# Minibinder design against bacterial ribosome hibernation promoting factor

Target sequence: MQITISARHGHLSEGTQEKIREKVEKLRRIFDRLTAIEVTVDLENEDAPSLEIRASAEHAKDFVAANSAANVSTALDLVIPKIEQQLRKHKEKLTGHKQTSHKHIEMPGELGPATE

Starting binder sequence: QLLLLRAAPARSPAFFRRNRDRFVRGFREPRYRGEIMSFVRAAAARGNQAAIELLFDSVAAIPDDEVRDRARNFYVRRLNRSEADFSERLARRQ

Predicted starting complex, target first:
């Protein structure tokens, strides 16, 4: 999994970038098929830096969220849960759907395998 | 605390070295950056290059990465100094 951190209209020190990296690395715990995470920080508004996370996985659309806050670390803390929610929903689609049934009984109208 | 900042534009380089910790503490509080900036600009207009150098050395010494980044971005943007010049000074202090 690749993690890329970049800044627009300003500088982020290596220490700040490492703190961001440590937090976004944990997204792998939710969905281990992530291939890349791109964090973009826009420092144009000094009073409200914005942060975007774009997480990529094979055969899926990117998972994207952004927010602004009084500082970069707070913006990061606001964006991470939004990405986590998208990842959990996607993971549940991959593992929680059973079409089941059941031993696949053809569906006359009376058979209700769809009730579960 | 800020009273020294109002009086200092004409001060010698030695004054800035003696008051380094006060500058660092001021840079931690975002509300004082404008006053510090007005101050450094006035010193620069009088040809006191040492005040500008002390500003960037003081910013480089800020221990908290996020506070240091914000102070650096604030001053670089307003003083027309290149990021390369600031990065060089930071590297020498490490």
């Amino acid at each position: 999994m690749q993690i890329t951190i970049s800044a627009r209209h300003g500088h982020l020190s290596e220490g700040t970038q490492e703190k961001i990296r440590e937090k976004v690395e944990k997204l792998r715990r939710i969905f281990d098929r992530l291939t890349a995470i791109e964090v973009t920080v826009d420092l144009e508004n000094e009073d409200a830096p914005s942060l975007e996370i774009r997480a990529s996985a094979e055969h899926a659309k990117d998972f994207v969220a952004a927010n602004s806050a009084a500082n970069v670390s707070t913006a990061l803390d606001l964006v991470i849960p939004k990405i986590e929610q998208q990842l959990r929903k996607h993971k549940e689609k991959l593992t929680g759907h059973k079409q089941t049934s059941h031993k696949h009984i053809e569906m006359p109208g009376e058979l209700g395998p769809a009730t579960e | 605390q800020l009273l020294l900042l109002r009086a200092a534009p004409a001060r010698s380089p030695a004054f800035f070295r003696r008051n380094r910790d006060r500058f660092v503490r001021g840079f931690r509080e975002p509300r004082y950056r404008g006053e510090i900036m007005s101050f450094v600009r006035a010193a620069a207009a009088r040809g006191n290059q040492a005040a500008i150098e002390l500003l960037f050395d003081s910013v480089a010494a800020i221990p908290d990465d996020e506070v240091r980044d914000r102070a650096r971005n604030f001053y670089v943007r307003r003083l027309n100094r290149s990021e390369a010049d600031f990065s060089e000074r930071l590297a020498r202090r490490q």

All structures and binding effects described here are computational predictions rather than laboratory measurements.

## Binder helix 5 and the target's N-terminal region

Round 1 introduces D65P into the starting design, and predicted binding is weakened. Binder D65, in helix 5, rests against G15 and T16 in a target helix, whereas the proline variant cannot be placed reliably on the target. Proline removes a negative charge and restricts the backbone, and either change could be responsible.

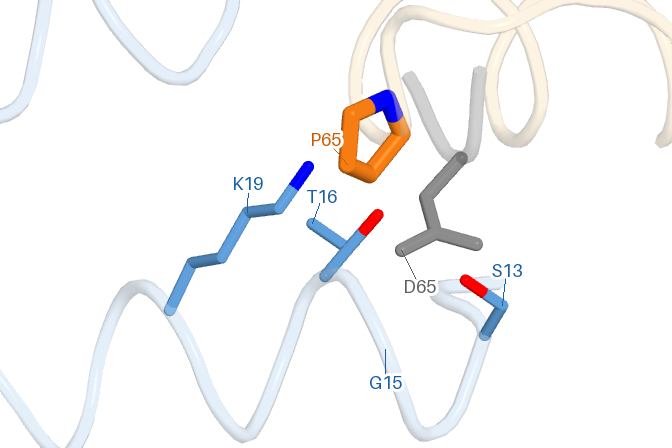
D65P overlaid on the earlier pose, with the old side chain in gray, the new one in orange, and target S13, G15, T16 and K19 in blue. Dashes in these pictures mark polar contacts in a single prediction; only those that persist from model to model count as bonds in the text.

In round 2, E66A and D69K together seem unfavorable to predicted binding. Binder E66 lies against target N71 and S73 and hydrogen-bonds to the backbone of V72 and S73. Binder D69 touches target L12 and S13 and hydrogen-bonds to S13 and T16. Neither alanine nor lysine has a side chain that can accept such bonds, which may explain why no dependable binding mode emerges, though the two effects cannot be separated.

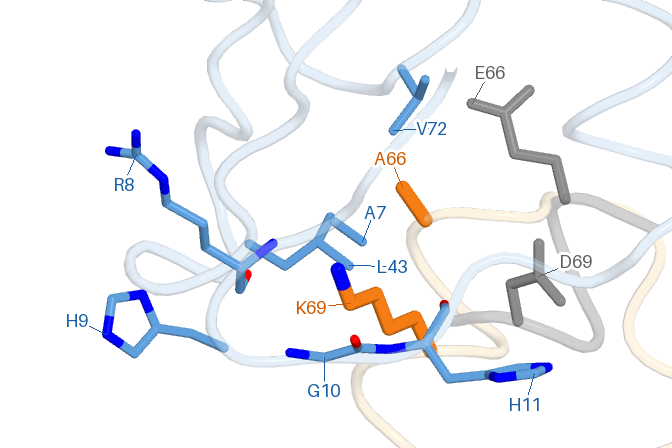
E66A and D69K overlaid on the earlier pose, with target A7, R8, H9, G10, H11, L43 and V72.

For the D65P and R72F variant of round 3, the interface is predicted to bind worse. Besides altering the contact with target G15 and T16, it removes binder R72, which leans on target H11 and hydrogen-bonds to it. The resulting complex is uncertain. Adding phenylalanine evidently does not rescue the proline mutation.

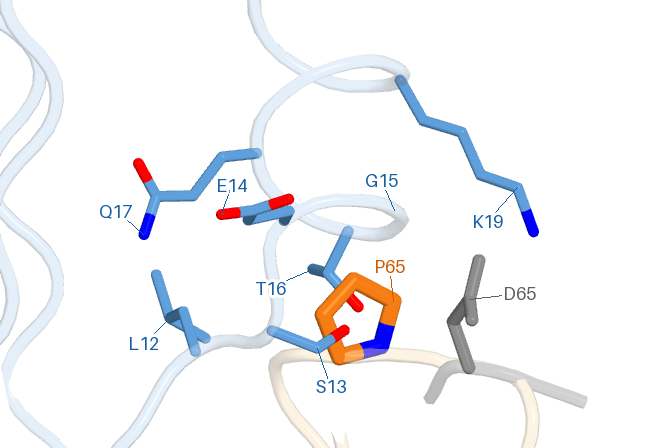
D65P overlaid on the earlier pose, with target L12 through Q17 and K19.

## The interface rim and outlying positions

When G34D is introduced into the running best in round 4, predicted binding is weakened. Binder G34, in helix 3, has no lasting contact with the target, and the aspartate variant has no well-defined placement. The contacts do not explain this result.

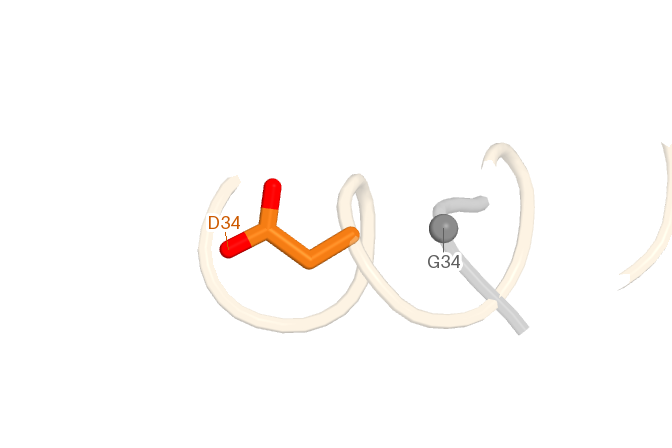
G34D in close-up, with no target residue near enough to draw.

Round 5 tests R72F alone, and it appears unfavorable to modelled binding. The arginine's packing and hydrogen bond with target H11 give way to an uncertain pose. A phenyl ring can stack on histidine but lacks arginine's charge and hydrogen-bond donors, so polarity may matter at this position in the starting design.

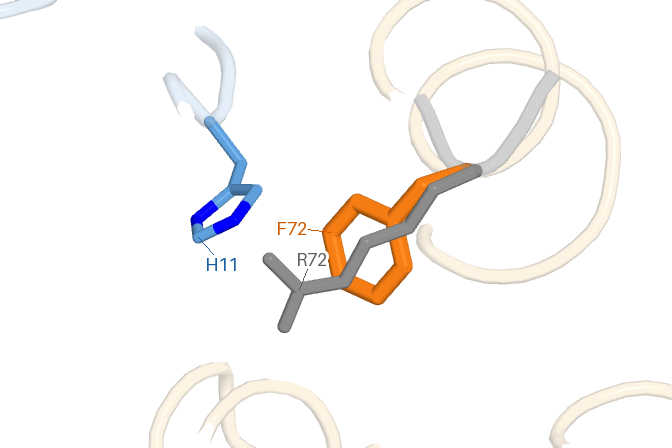
R72F beside target H11.

The A8P variant of round 6 is computed to bind worse. Binder A8 sits in a loop with no steady target contact, and the variant yields no trustworthy complex. Proline might alter the loop's shape, but the contacts offer no explanation. The starting design remains the running best.

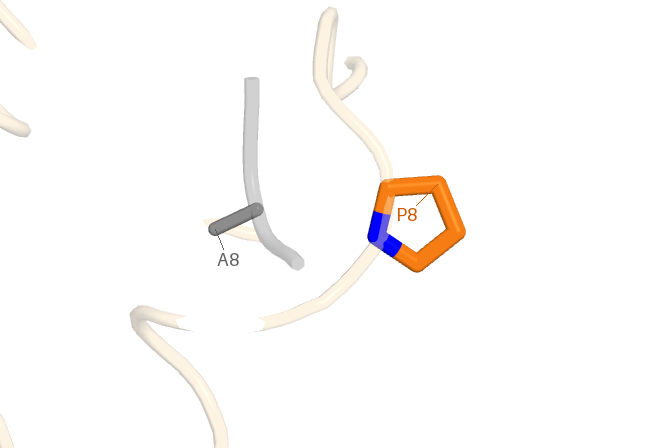
A8P overlaid on the earlier pose, with no target residue close enough to show.

## Binder helices 3 and 5 against the target loops

When round 7 introduces G34D and R70Q together, predicted binding is greatly improved. Where glycine made no steady contact, binder D34 now lies against target A70 and hydrogen-bonds to N71. In helix 5, binder Q70 keeps the hydrogen bond that arginine made to the backbone of target A70 and adds one to the backbone of target E46.

More of helix 3 also engages: binder S38 hydrogen-bonds to target D47, while binder R41 rests on target E46 and forms a salt bridge with D47. In exchange, binder E66 stops touching target N71, and binder R72 lets go of target H11.

G34D alone is unfavorable in the predictions, and R70Q is not tested alone, so the gain belongs to the pair. Perhaps the shorter, neutral glutamine allows helix 3 to settle against the target. Both mutations are carried forward as the new running best.

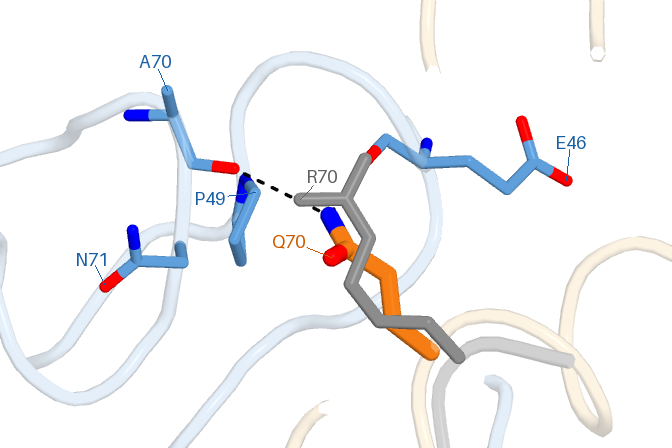
R70Q with target E46, P49, A70 and N71.

In round 8, F74M and R77L, placed in the running best, seem strongly unfavorable to predicted binding. Both sit in helix 5, where binder F74 contacts target E46. Binder R77 lies along target H9, hydrogen-bonds to its backbone and forms a salt bridge with target E44. The variant's position on the target is unresolved. Leucine cannot reproduce those polar contacts, a plausible cause, although losing the aromatic ring may also contribute.

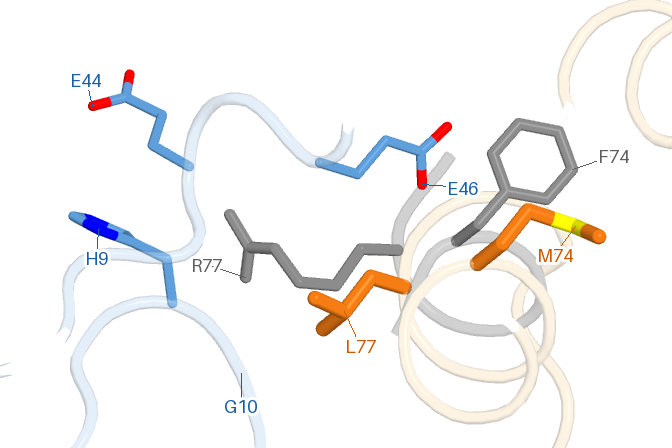
F74M and R77L with target H9, G10, E44 and E46.

For the N73M variant of round 9, the modelled interface binds far worse. Binder N73, in helix 5, only grazes target H9, G10, H11, L43 and E46, while methionine settles against L43 and E46. Binder R77 gains hydrogen bonds to the backbone of target L43 and E44 and a salt bridge with E46.

However, binder S38 loses its hydrogen bond to target D47, and binder R41 and D69 lose their packing against target E46 and L12, respectively. The longer, nonpolar side chain appears to gain local contact at the expense of the wider fit.

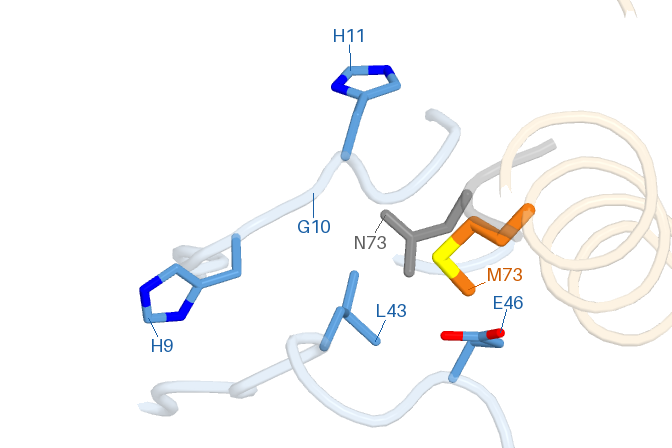
N73M among target H9, G10, H11, L43 and E46.

When R41E enters the running best in round 10, predicted binding is sharply weakened. Binder R41 lies against target E46 and pairs with the charge of D47, but with glutamate no reliable complex is found. Placing another negative charge beside this acidic loop probably turns attraction into repulsion.

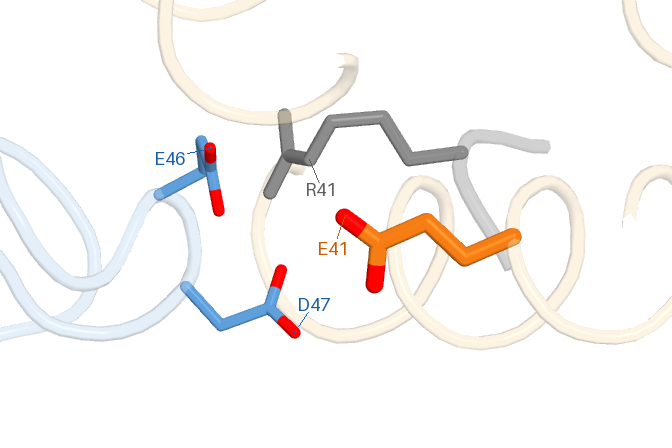
R41E overlaid on the earlier pose, with target E46 and D47.

R41V, in round 11, appears highly unfavorable to computed binding. The arginine's contacts with target E46 and D47 again give way to an uncertain placement. Valine is neutral, so repulsion cannot account for both results. The shared cause is more likely the loss of a long, positive side chain.

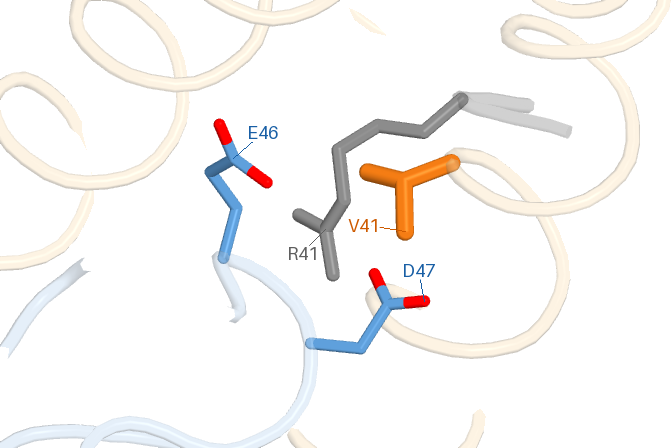
R41V beside target E46 and D47.

## The target's G15 patch and flanking loops

For round 12's D65L variant, the interface is predicted to bind much worse. Leucine touches target G15 just as aspartate does, but neighboring binder E66 loses its backbone hydrogen bond to target T16 and a hydrogen bond to target S73. Aspartate may help position this part of helix 5 in a way that a bulkier, nonpolar side chain does not.

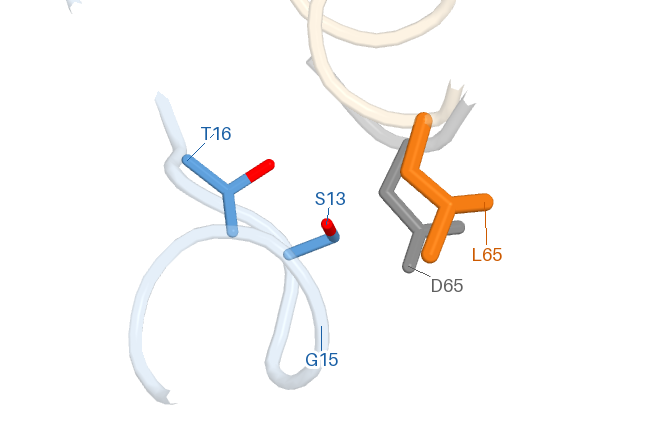
D65L with target S13, G15 and T16.

Introducing S38N and D65T in round 13 greatly weakens predicted binding. In the running best, binder S38 hydrogen-bonds to target D47 and binder D65 meets target G15, while the variant has no clear binding mode. Asparagine may be too long to replace serine, and threonine is branched and uncharged. Either mutation, or both, could cause the loss.

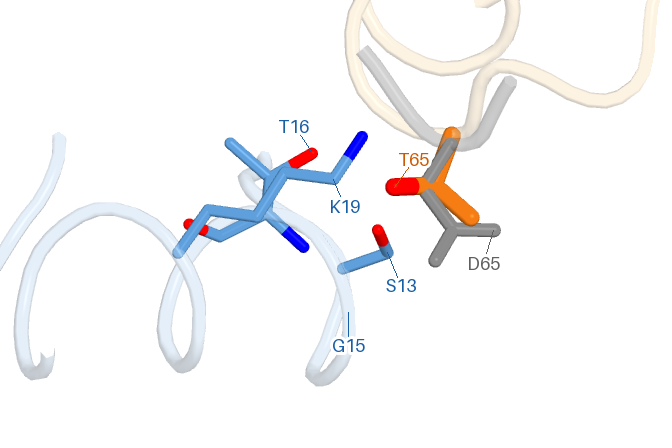
D65T overlaid on the earlier pose, with target S13, G15, T16 and K19.

In round 14, D65E with R77G seems very unfavorable to modelled binding. Glutamate keeps the charge beside target G15 but lengthens the side chain. Glycine removes the side chain that reaches target H9 and E44, and it tends to destabilize helices. With no dependable pose and both mutations present, it remains unclear whether glutamate alone would be tolerated.

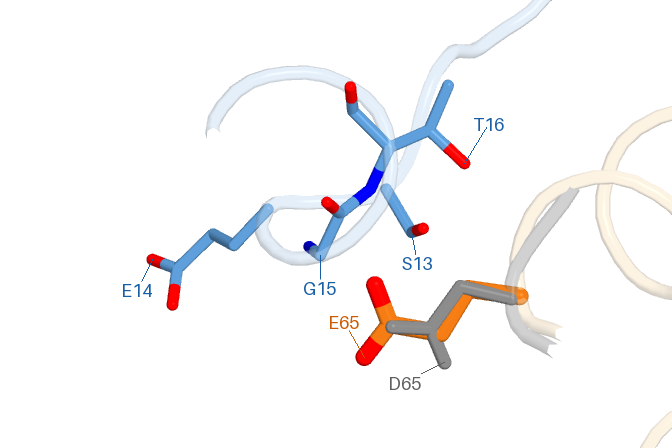
D65E overlaid on the earlier pose, with target S13, E14, G15 and T16.

The R41Y and D69Q variant of round 15 is expected to bind far worse. Tyrosine cannot form the arginine's salt bridge with target D47. Glutamine changes both the reach and the charge of binder D69, which hydrogen-bonds to target S13 and T16. The new contacts cannot be assigned with confidence, and the loss cannot be attributed to one mutation.

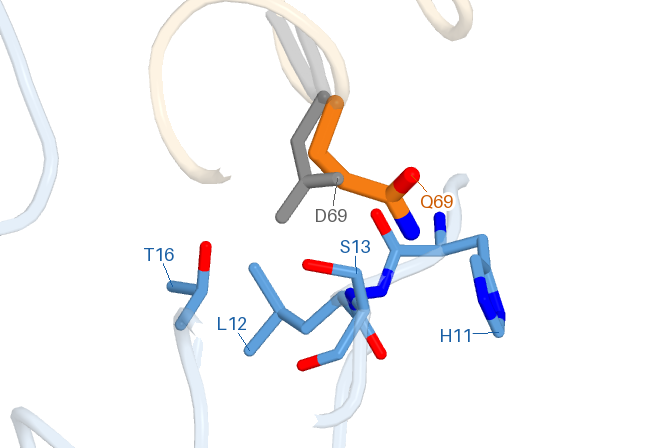
D69Q overlaid on the earlier pose, with target H11, L12, S13 and T16.

## The target's acidic loop and the far end of binder helix 5

When R41T is introduced in round 16, computed binding is greatly weakened. Threonine is polar but short and uncharged, a poor substitute for an arginine that reaches target E46 and D47, and the variant finds no settled placement. Every replacement tried here fits the idea that this position needs length and positive charge. The round 7 design remains the running best.

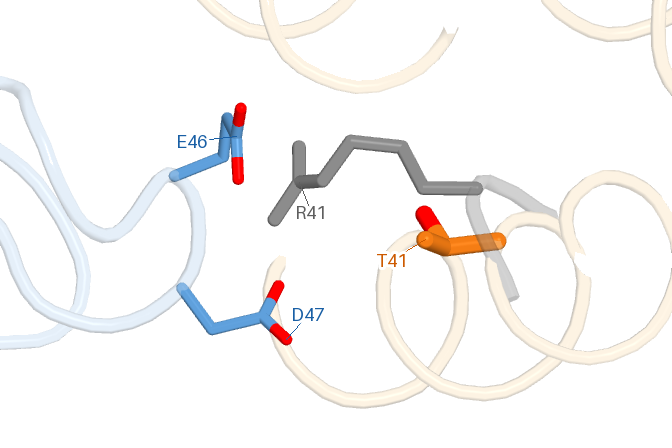
R41T overlaid on the earlier pose, with target E46 and D47.

In round 17, V76T, placed in the running best, seems favorable to predicted binding. Neither valine nor the similarly shaped, more polar threonine makes steady target contact from this helix 5 position, so the effect is presumably indirect. Binder R41 gains a salt bridge with target E46, and binder R77 now touches target G10.

Meanwhile, binder Q70 loses its hydrogen bonds to the backbone of target E46 and A70, and binder R77 loses its salt bridge with target E44. The contacts do not show why this exchange is preferred. V76T is carried forward.

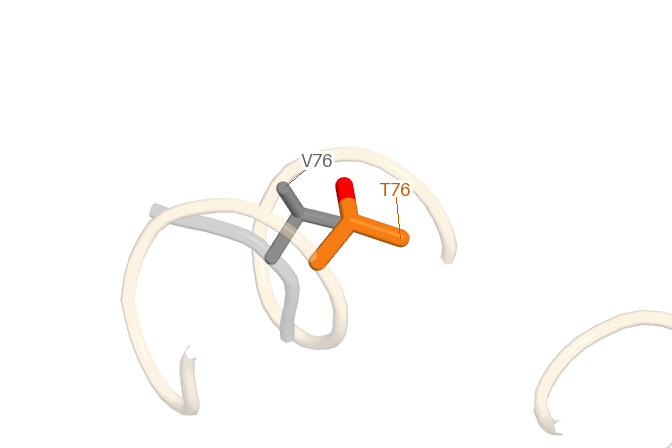
V76T in close-up, with no target residue near enough to draw.

## The whole interface

The best design overall carries G34D, R70Q and V76T. It is predicted to bind far better than the starting design, and its interface is modelled with confidence.

Final binder sequence: QLLLLRAAPARSPAFFRRNRDRFVRGFREPRYRDEIMSFVRAAAARGNQAAIELLFDSVAAIPDDEVRDQARNFYTRRLNRSEADFSERLARRQ

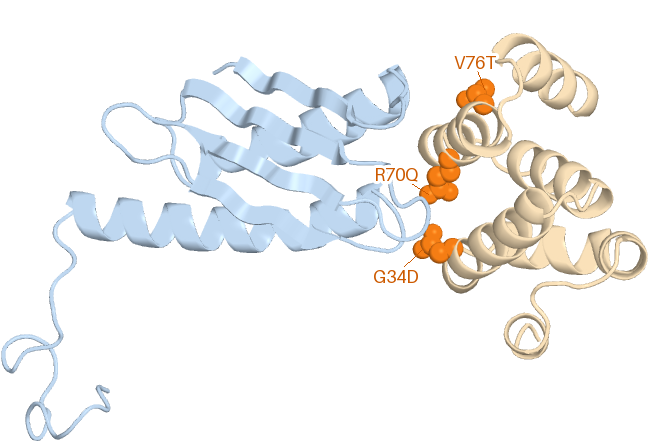
The whole final complex, with the target in pale blue, the binder in pale orange, and the side chains changed by G34D, R70Q and V76T as orange spheres.

The predictions favor a largely polar interface built from binder helices 3 and 5. At the target's acidic loop, they favor long, positive side chains: binder R41 forms salt bridges with target E46 and D47, and binder R78 pairs with E46. The small hydroxyl side chain of binder S38 adds a hydrogen bond to target D47. Binder D34 meets target A70 and N71, but is favored only alongside R70Q.

Along helix 5, the favored design keeps acidic residues at binder D65, against target G15; at binder E66, bonded to target T16, V72 and S73; and at binder D69, bonded to target S13 and T16. The compact amide of binder N73 and the long side chain of binder R77 hydrogen-bond to the target backbone at H11 and H9, respectively. Support is most direct for binder R41, D65 and N73, which are each mutated alone. Binder S38, E66, D69 and R77 change only in pairs of mutations, and R78 is untested.

The predictions argue against removing or reversing the charge at binder position 41, placing proline at 8 or 65, and exchanging the polar residues at 65, 72 or 73 for the hydrophobic ones tried. They favor preserving the hydrogen bonds and salt bridges across both helices over adding nonpolar contact at a single spot.